# Mutational analysis of a minibinder against a CHAD domain-containing protein

The target was a CHAD domain-containing protein from the TACK group.

Target sequence: MQQAKELALSVQKDPGPRVKPRDLSDPILRRRYNKVVRKLGSKITSELPIVREDPSKVEELHVVRRDCKQLRYVLEMSEFSRPPKPLVTLRSWQDLLGTIRDHDVMIEYLRGLRKSAEIQVALNTEIENRSKNYRKFVEVSGENPVSRFVAKP

Starting binder sequence: MSAADLTIDRDGDFLAGKARLDPGRVLALFHDLDGPPDDTVDVYFMSSAAELPVIPELTIDQFREAAEETTDPLLKAAMEAFLEAIDEAQ

The predicted pose of the binder on its target:
Amino acid sequence: MQQAKELALSVQKDPGPRVKPRDLSDPILRRRYNKVVRKLGSKITSELPIVREDPSKVEELHVVRRDCKQLRYVLEMSEFSRPPKPLVTLRSWQDLLGTIRDHDVMIEYLRGLRKSAEIQVALNTEIENRSKNYRKFVEVSGENPVSRFVAKP
Amino acid sequence: MSAADLTIDRDGDFLAGKARLDPGRVLALFHDLDGPPDDTVDVYFMSSAAELPVIPELTIDQFREAAEETTDPLLKAAMEAFLEAIDEAQ
């Protein structure tokens, strides 16, 4: 309730644009955009070591996936239209993290079924495929493409 | 300025709404259908006129309440369009 009221009050206090419309070329709007980018980049940077060190951090990896998607959409709002290097890398991470998430969803589903030899074979297959894709993610995420938004001195 | 300015994109279990409310105000909204959390909306509001707080996460109930309380018709229309997209994705 308090957060909902803060949002409503914040919008009511915004008098709208005083400058030319169009894009993020407005220096104030660009500064606000950069603040959002830095916040998302900081979040991903703090989360990444946790999930890279422990494959059992299933929900934490989904949070990384979500944050990467959010940062991608925010970066796509840029009026310069040329994707920055982090955007290209985030798209590739998103594909891999999506595949890993599909395995995690299927693993959870299979674990909820009555055990049988057939279910166990399917479960082991999903776990093995998840492990392969997770190792690939650890390999490709060795360089953090969003750290430059956070590390600015 | 209407719900037609809100672009809603679905990528599997993730909804993203992007709206230019007017030339100096941009809104980004995100909802994870899969979770956890699967009952929240992340809100990023950016304005050229004034610095406003970023409210990164509201429950859907809080987001709906904010949409009912806002007097800004552009924001209200965008929030209602996003809520409808959430309901349709159920």
């Amino acid at each position: 309730m308090q957060q909902a009221k803060e949002l409503a009050l914040s919008v009511q206090k915004d008098p709208g644009p005083r400058v030319k419309p169009r894009d993020l070329s407005d220096p104030i709007l660009r500064r606000r955009y950069n603040k959002v980018v830095r916040k998302l980049g900081s979040k991903i940077t703090s989360e990444l070591p946790i999930v890279r060190e422990d494959p059992s951090k299933v929900e934490e990896l989904h949070v990384v996936r979500r944050d990467c998607k959010q940062l991608r959409y925010v970066l796509e709002m840029s009026e310069f239209s040329r994707p920055p290097k982090p955007l290209v890398t985030l798209r590739s991470w998103q594909d891999l993290l999506g595949t890993i998430r599909d395995h995690d969803v299927m693993i959870e589903y299979l674990r909820g079924l009555r055990k049988s030899a057939e279910i166990q074979v399917a479960l082991n297959t999903e776990i093995e495929n998840r492990s392969k894709n997770y190792r690939k993610f650890v390999e490709v995420s060795g360089e953090n493409p969003v750290s430059r938004f956070v590390a600015k001195p | 300025m209407s719900a037609a300015d809100l672009t809603i994109d679905r990528d599997g279990d993730f909804l993203a709404g992007k709206a230019r409310l007017d030339p100096g105000r941009v809104l980004a909204l995100f909802h994870d259908l899969d979770g956890p959390p699967d009952d929240t909306v992340d809100v990023y509001f950016m304005s050229s006129a004034a610095e406003l707080p970023v409210i990164p996460e509201l429950t859907i109930d809080q987001f709906r309440e904010a949409a009912e309380e806002t007097t800004d018709p552009l924001l209200k229309a965008a929030m209602e369009a996003f809520l409808e997209a959430i309901d349709e994705a159920q």

All structures and binding effects described here were predicted by computation, and none was measured experimentally.

## The sheet face and flanking loops

In round 1, the binder's F14→D variant was predicted to bind more weakly than its parent, the starting design. F14, on strand 2, had rested against target R66, K69, Q70 and Y73. Aspartate kept only K69, forming a salt bridge, while binder D11 lost its own salt bridge and backbone hydrogen bond to that lysine. The mutation appeared to trade broad aromatic packing for a charge pair the binder already had.

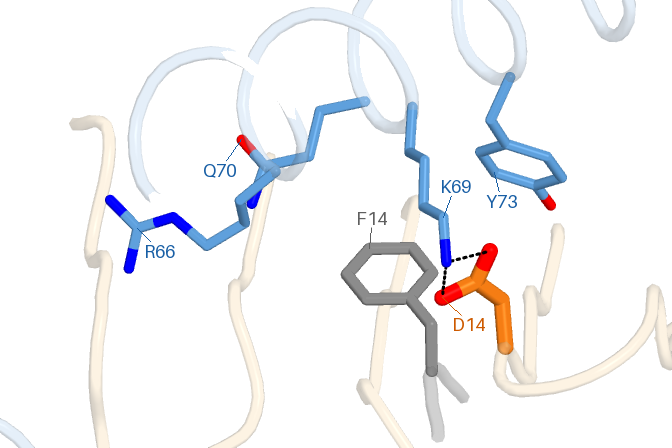
Binder F14→D, with the old side chain in gray, the new one in orange, and target R66, K69, Q70 and Y73 in blue. Each close-up shows one of several predicted models, with close polar atoms joined by dashes; a bond that most other predictions lack is treated as absent in the text.

Round 2 examined F30→W with E51→Q, which greatly diminished predicted binding. On strand 3, F30 had contacted target Q70, Y73 and V74, while loop residue E51 lay against target R32 and paired with K35. The variant could not be placed reliably on the target. A larger ring and a lost negative charge were both plausible causes, but their effects could not be separated.

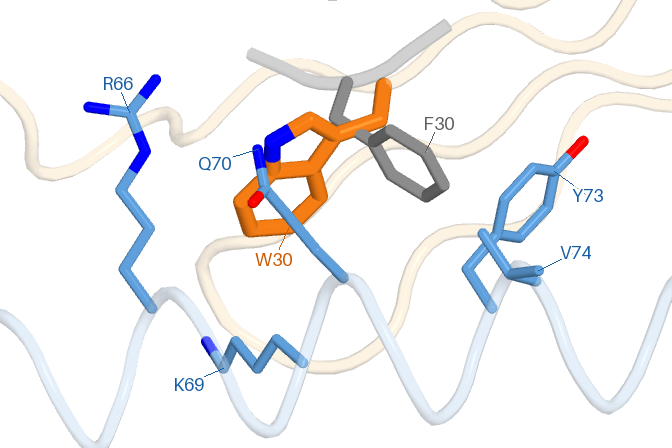
Binder F30→W beside target R66, K69, Q70, Y73 and V74.

Round 3 left the R25→Y, P36→Y variant with lower computed affinity than the parent. R25, on strand 3, had touched target D14, and P36, in a loop, had touched target E59. No dependable model of the new contacts emerged. Removing a positive charge near an acidic residue, or a proline that restrained the loop, may have contributed.

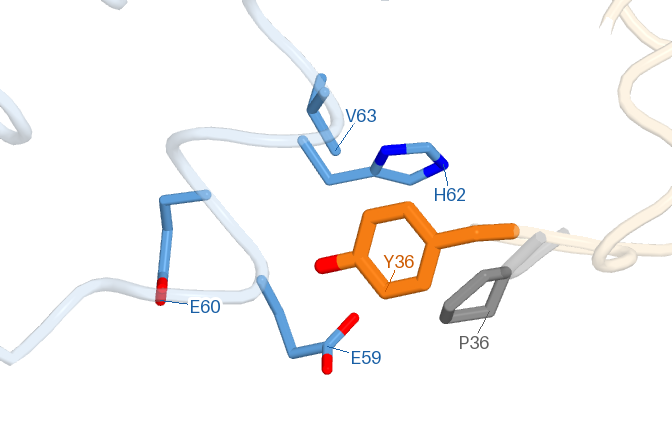
Binder P36→Y near target E59, E60, H62 and V63.

## Strands 4 and 2 and the connecting loops

In the Y44→N variant of round 4, the modelled association was weaker than in the parent. Y44, on strand 4, had packed against target V36 and L40 and hydrogen-bonded to Q70. Asparagine only grazed V36 and Q70, and binder F14 lost its contact with target Y73, although binder A49 gained one with target G16. The short polar side chain was probably unable to cover the hydrophobic patch that tyrosine had reached.

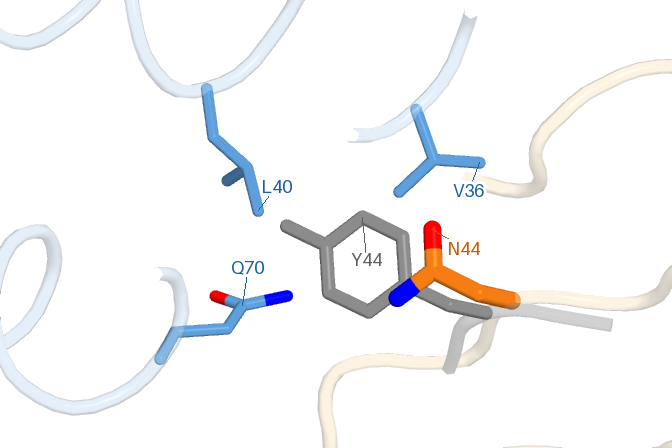
Binder Y44→N with target V36, L40 and Q70.

Round 5 tested Y44→F with P53→T, and predicted binding fell sharply. Phenylalanine retained a ring suited to target V36 and L40 but lacked the hydroxyl for hydrogen bonding to target Q70. Loop residue P53 had only brushed target S10, though it may have helped shape the loop. The variant's placement was uncertain, and neither mutation could be singled out.

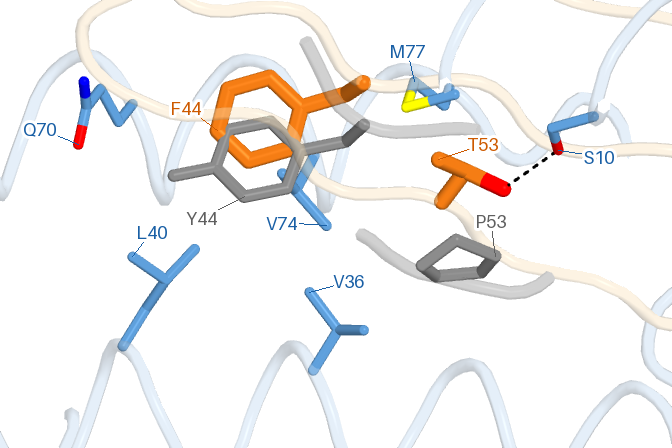
Binder Y44→F and P53→T with target S10, V36, L40, Q70, V74 and M77.

For A16→G with M46→E, in round 6, expected affinity stood far below the parent's. A16, on strand 2, had contacted target Y73, and M46, on strand 4, had nestled among target R32, Y33 and V36. No reliable binding geometry was found. Glycine may have loosened the strand, and glutamate may have brought a charge into partly nonpolar surroundings despite the nearby arginine.

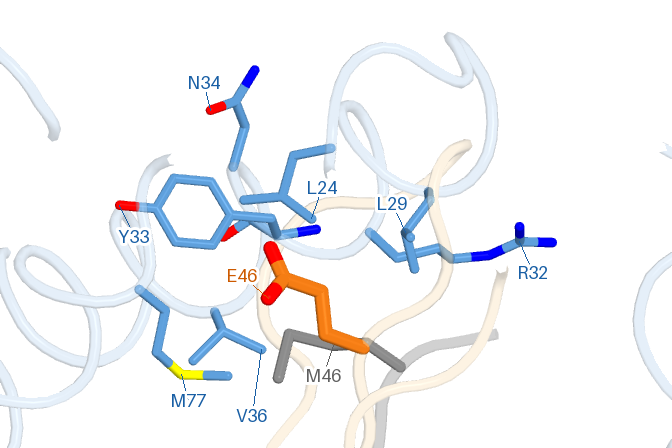
Binder M46→E, with the variant laid onto the parent's pose, near target L29, R32, Y33, V36 and M77.

In round 7, the variant carrying A16→E and P37→L was predicted to bind far more weakly than the parent. The small A16 side chain had sat against target Y73, whereas loop residue P37 had scarcely reached target R66. The new contacts could not be established. Glutamate might have been too large or polar beside the tyrosine ring, but a change in loop shape was also possible.

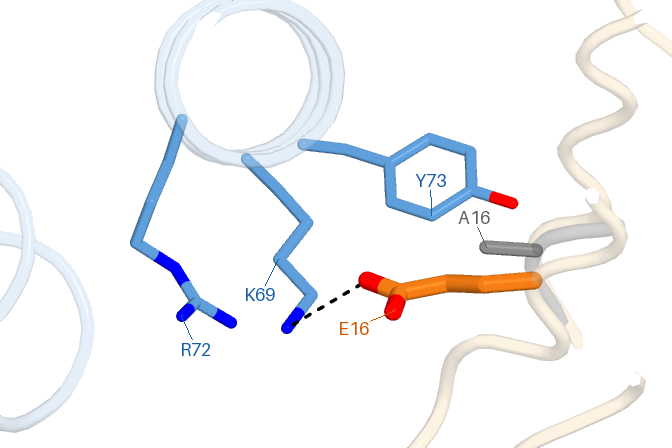
Binder A16→E beside target K69, R72 and Y73.

## The surfaces around target M77 and Q70

Round 8 examined G24→K with V26→I, which together enhanced predicted binding. On strand 3, isoleucine kept valine's contacts with target L29 and M77, and its extra carbon may have filled that hydrophobic site better. In the preceding loop, lysine skimmed target L29, as glycine had, and also came near the acidic target D26. Elsewhere, binder K18 gained packing with target Y73, and binder D32 formed a salt bridge with target R66. Neither mutation was tested alone, and both passed into the new parent.

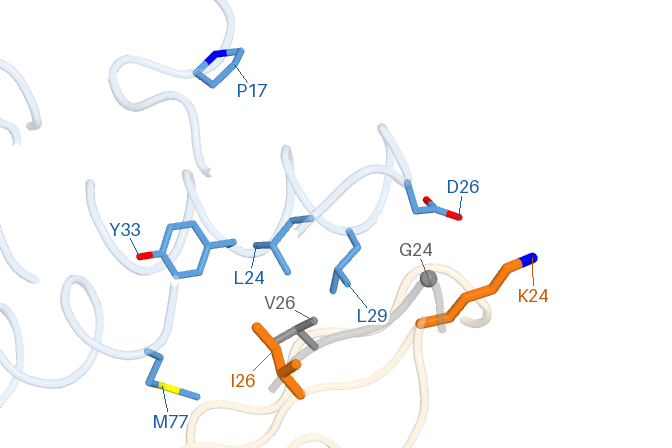
Binder V26→I and G24→K with target L24, D26, L29, Y33 and M77.

Round 9 put the computed affinity of the Y44→F, P53→V variant far below that of the new parent. Y44 had still engaged target V36, L40 and Q70, while P53 had no persistent target contact. The variant had no well-defined position on the target. As in round 5, the tyrosine hydroxyl and the proline were removed together, so the loss could have reflected the missing hydrogen bond, an altered loop, or both.

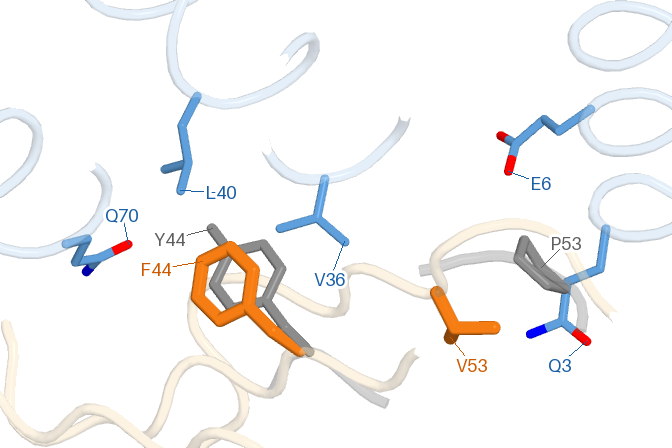
Binder Y44→F and P53→V, with the variant laid onto the parent's pose, near target Q3, E6, V36, L40 and Q70.

In the R20→Y variant of round 10, the modelled association was stronger than in the parent. R20, on strand 2, had made polar bonds in the starting design, but in this parent it only grazed target D23, L24 and M77. Tyrosine packed against target R22 and M77 and hydrogen-bonded to the M77 backbone. A neutral ring with a polar tip probably suited this mixed surface better than a loosely engaged arginine. The mutation was carried forward.

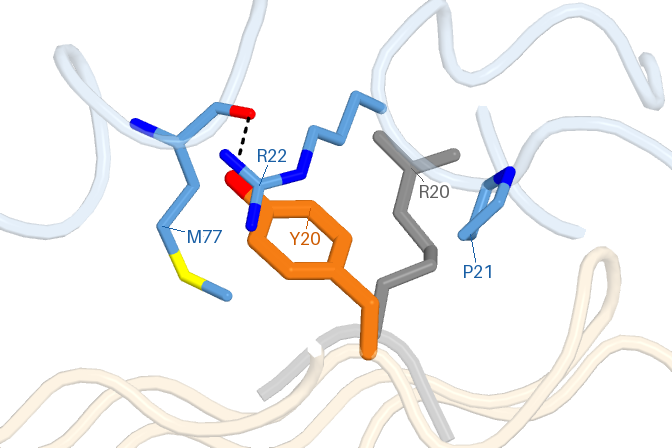
Binder R20→Y, with the old binder laid onto the new pose, beside target P21, R22 and M77.

Round 11 tested F30→Q, which severely reduced predicted binding. The phenylalanine ring had lain across target Q70, Y73 and V74, and with glutamine no trustworthy arrangement of the complex was obtained. Because this mutation stood alone, it showed the importance of position 30 and suggested that a flexible polar side chain could not replace the flat hydrophobic ring.

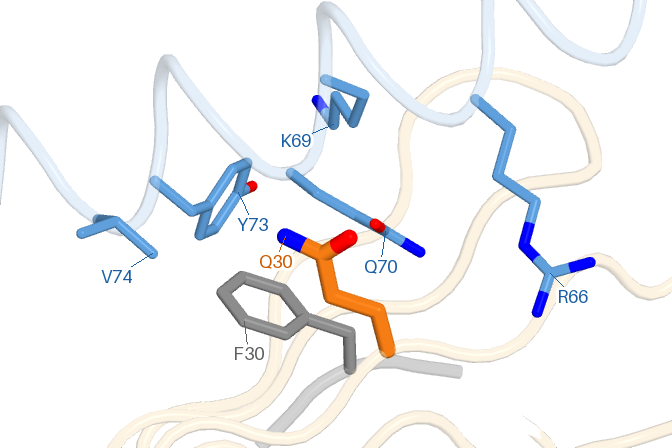
Binder F30→Q with target R66, K69, Q70, Y73 and V74.

With K18→V and I55→E, in round 12, expected affinity improved over the parent. K18, on strand 2, had contacted target Y73 and M77, whereas valine contacted target V19 and M77, a reasonable match for a nonpolar residue that favors strands. Binder R10 gained a backbone hydrogen bond to target R18, binder D11 packed against that arginine, and binder Y20 hydrogen-bonded to the backbone of target K20. Loop position 55 had no lasting target contact before or after. Closer engagement of this target loop may have explained the gain, though neither mutation was isolated. Both joined the parent.

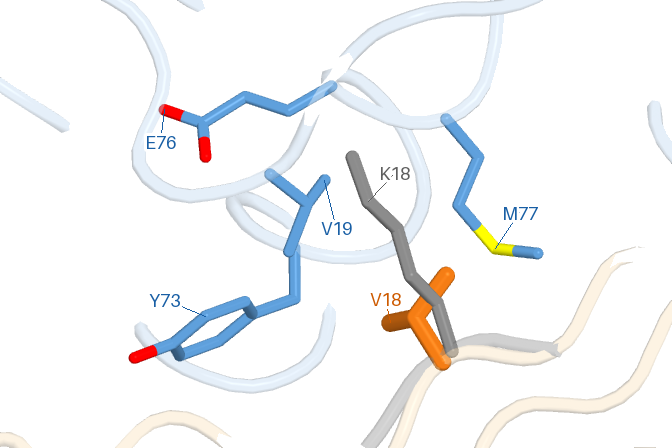
Binder K18→V among target V19, Y73, E76 and M77.

## The patch facing target K69 and Y73

In round 13, the variant with A16→V and F30→W was predicted to bind much more weakly than the parent. Valine still touched target Y73, and tryptophan still touched target Q70, Y73 and V74. However, binder D9 lost its packing with target R18 and Y73, and binder R10 lost its backbone hydrogen bond to target R18. New salt bridges, from binder D13 to target R65 and binder K24 to target D26, did not compensate. Added bulk around target Y73 may have displaced strand 1.

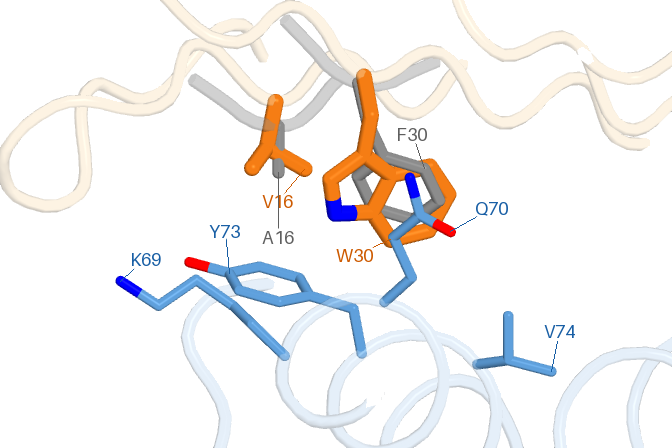
Binder F30→W and A16→V with target K69, Q70, Y73 and V74.

Round 14 examined D11→S with F14→H, and modelled binding was greatly diminished. D11, on strand 1, had contacted target R18 and held target K69 through a salt bridge and a backbone hydrogen bond. F14 had covered target K69, Q70 and Y73. The variant's binding mode remained unresolved, but losing the charge and making the ring more polar could each have disturbed this patch.

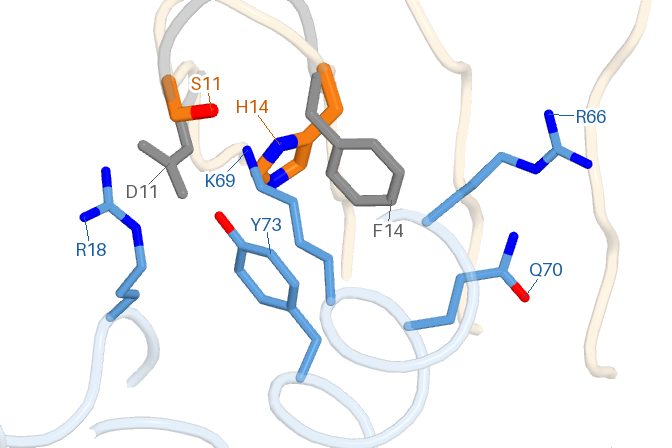
Binder D11→S and F14→H, with the variant laid onto the parent's pose, near target R18, R66, K69, Q70 and Y73.

For F14→W, in round 15, computed affinity was lower than the parent's. Tryptophan preserved the contacts with target K69, Q70 and Y73 and added R66. Meanwhile, binder D11 lost its salt bridge to target K69, binder D34 its packing with target H62, and binder G35 its backbone hydrogen bond to target R101. The larger ring seemed to gain local contact at the expense of the surrounding fit.

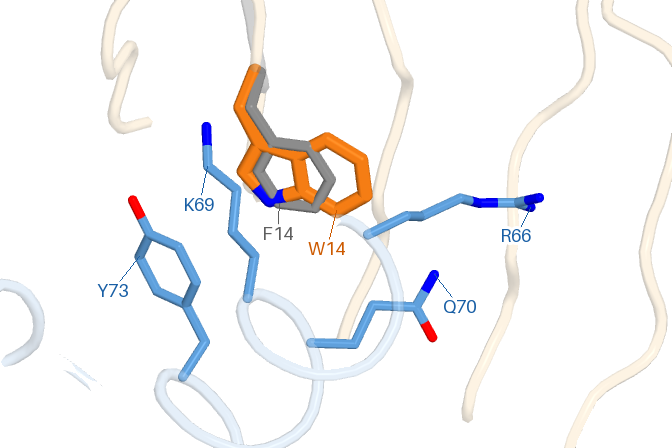
Binder F14→W beside target R66, K69, Q70 and Y73.

## The complete interface

The best design came from round 12 and carried K18→V, R20→Y, G24→K, V26→I and I55→E. It was predicted to bind far better than the starting design, and its interface was modelled with confidence.

Final binder sequence: MSAADLTIDRDGDFLAGVAYLDPKRILALFHDLDGPPDDTVDVYFMSSAAELPVEPELTIDQFREAAEETTDPLLKAAMEAFLEAIDEAQ

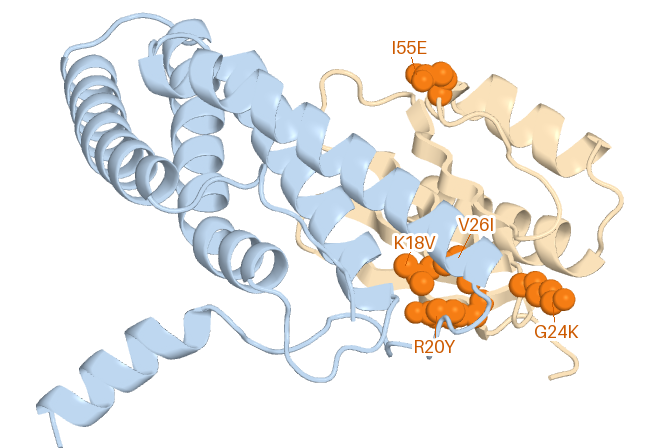
The whole final complex, with the target in pale blue, the binder in pale orange, and side chains that differ from the start as orange spheres.

The predictions favored a binder sheet presenting phenylalanines at positions 14 and 30 to the target helix bearing K69, Q70, Y73 and V74, with a small alanine at binder position 16. On strand 4, they favored Y44 against target V36, L40 and Q70, alongside the nonpolar binder M46. Gains clustered around target M77 and the loop containing target R18 to R22. There, tyrosine at binder position 20 helped by itself, and the branched hydrophobic V18 and I26 each belonged to a beneficial pair of mutations. Acidic binder residues D11, D32, D34 and E51 complemented target K69, R66, R101 and K35, respectively.

The predictions disfavored replacing the rings at binder positions 14, 30 or 44 with smaller polar side chains, or enlarging F14 to tryptophan. Paired mutations argued less directly against tryptophan at 30, phenylalanine at 44, a negative charge at 46, changes to A16, and removal of loop prolines. Overall, they favored preserving the close aromatic fit at the center while improving the packing beside it.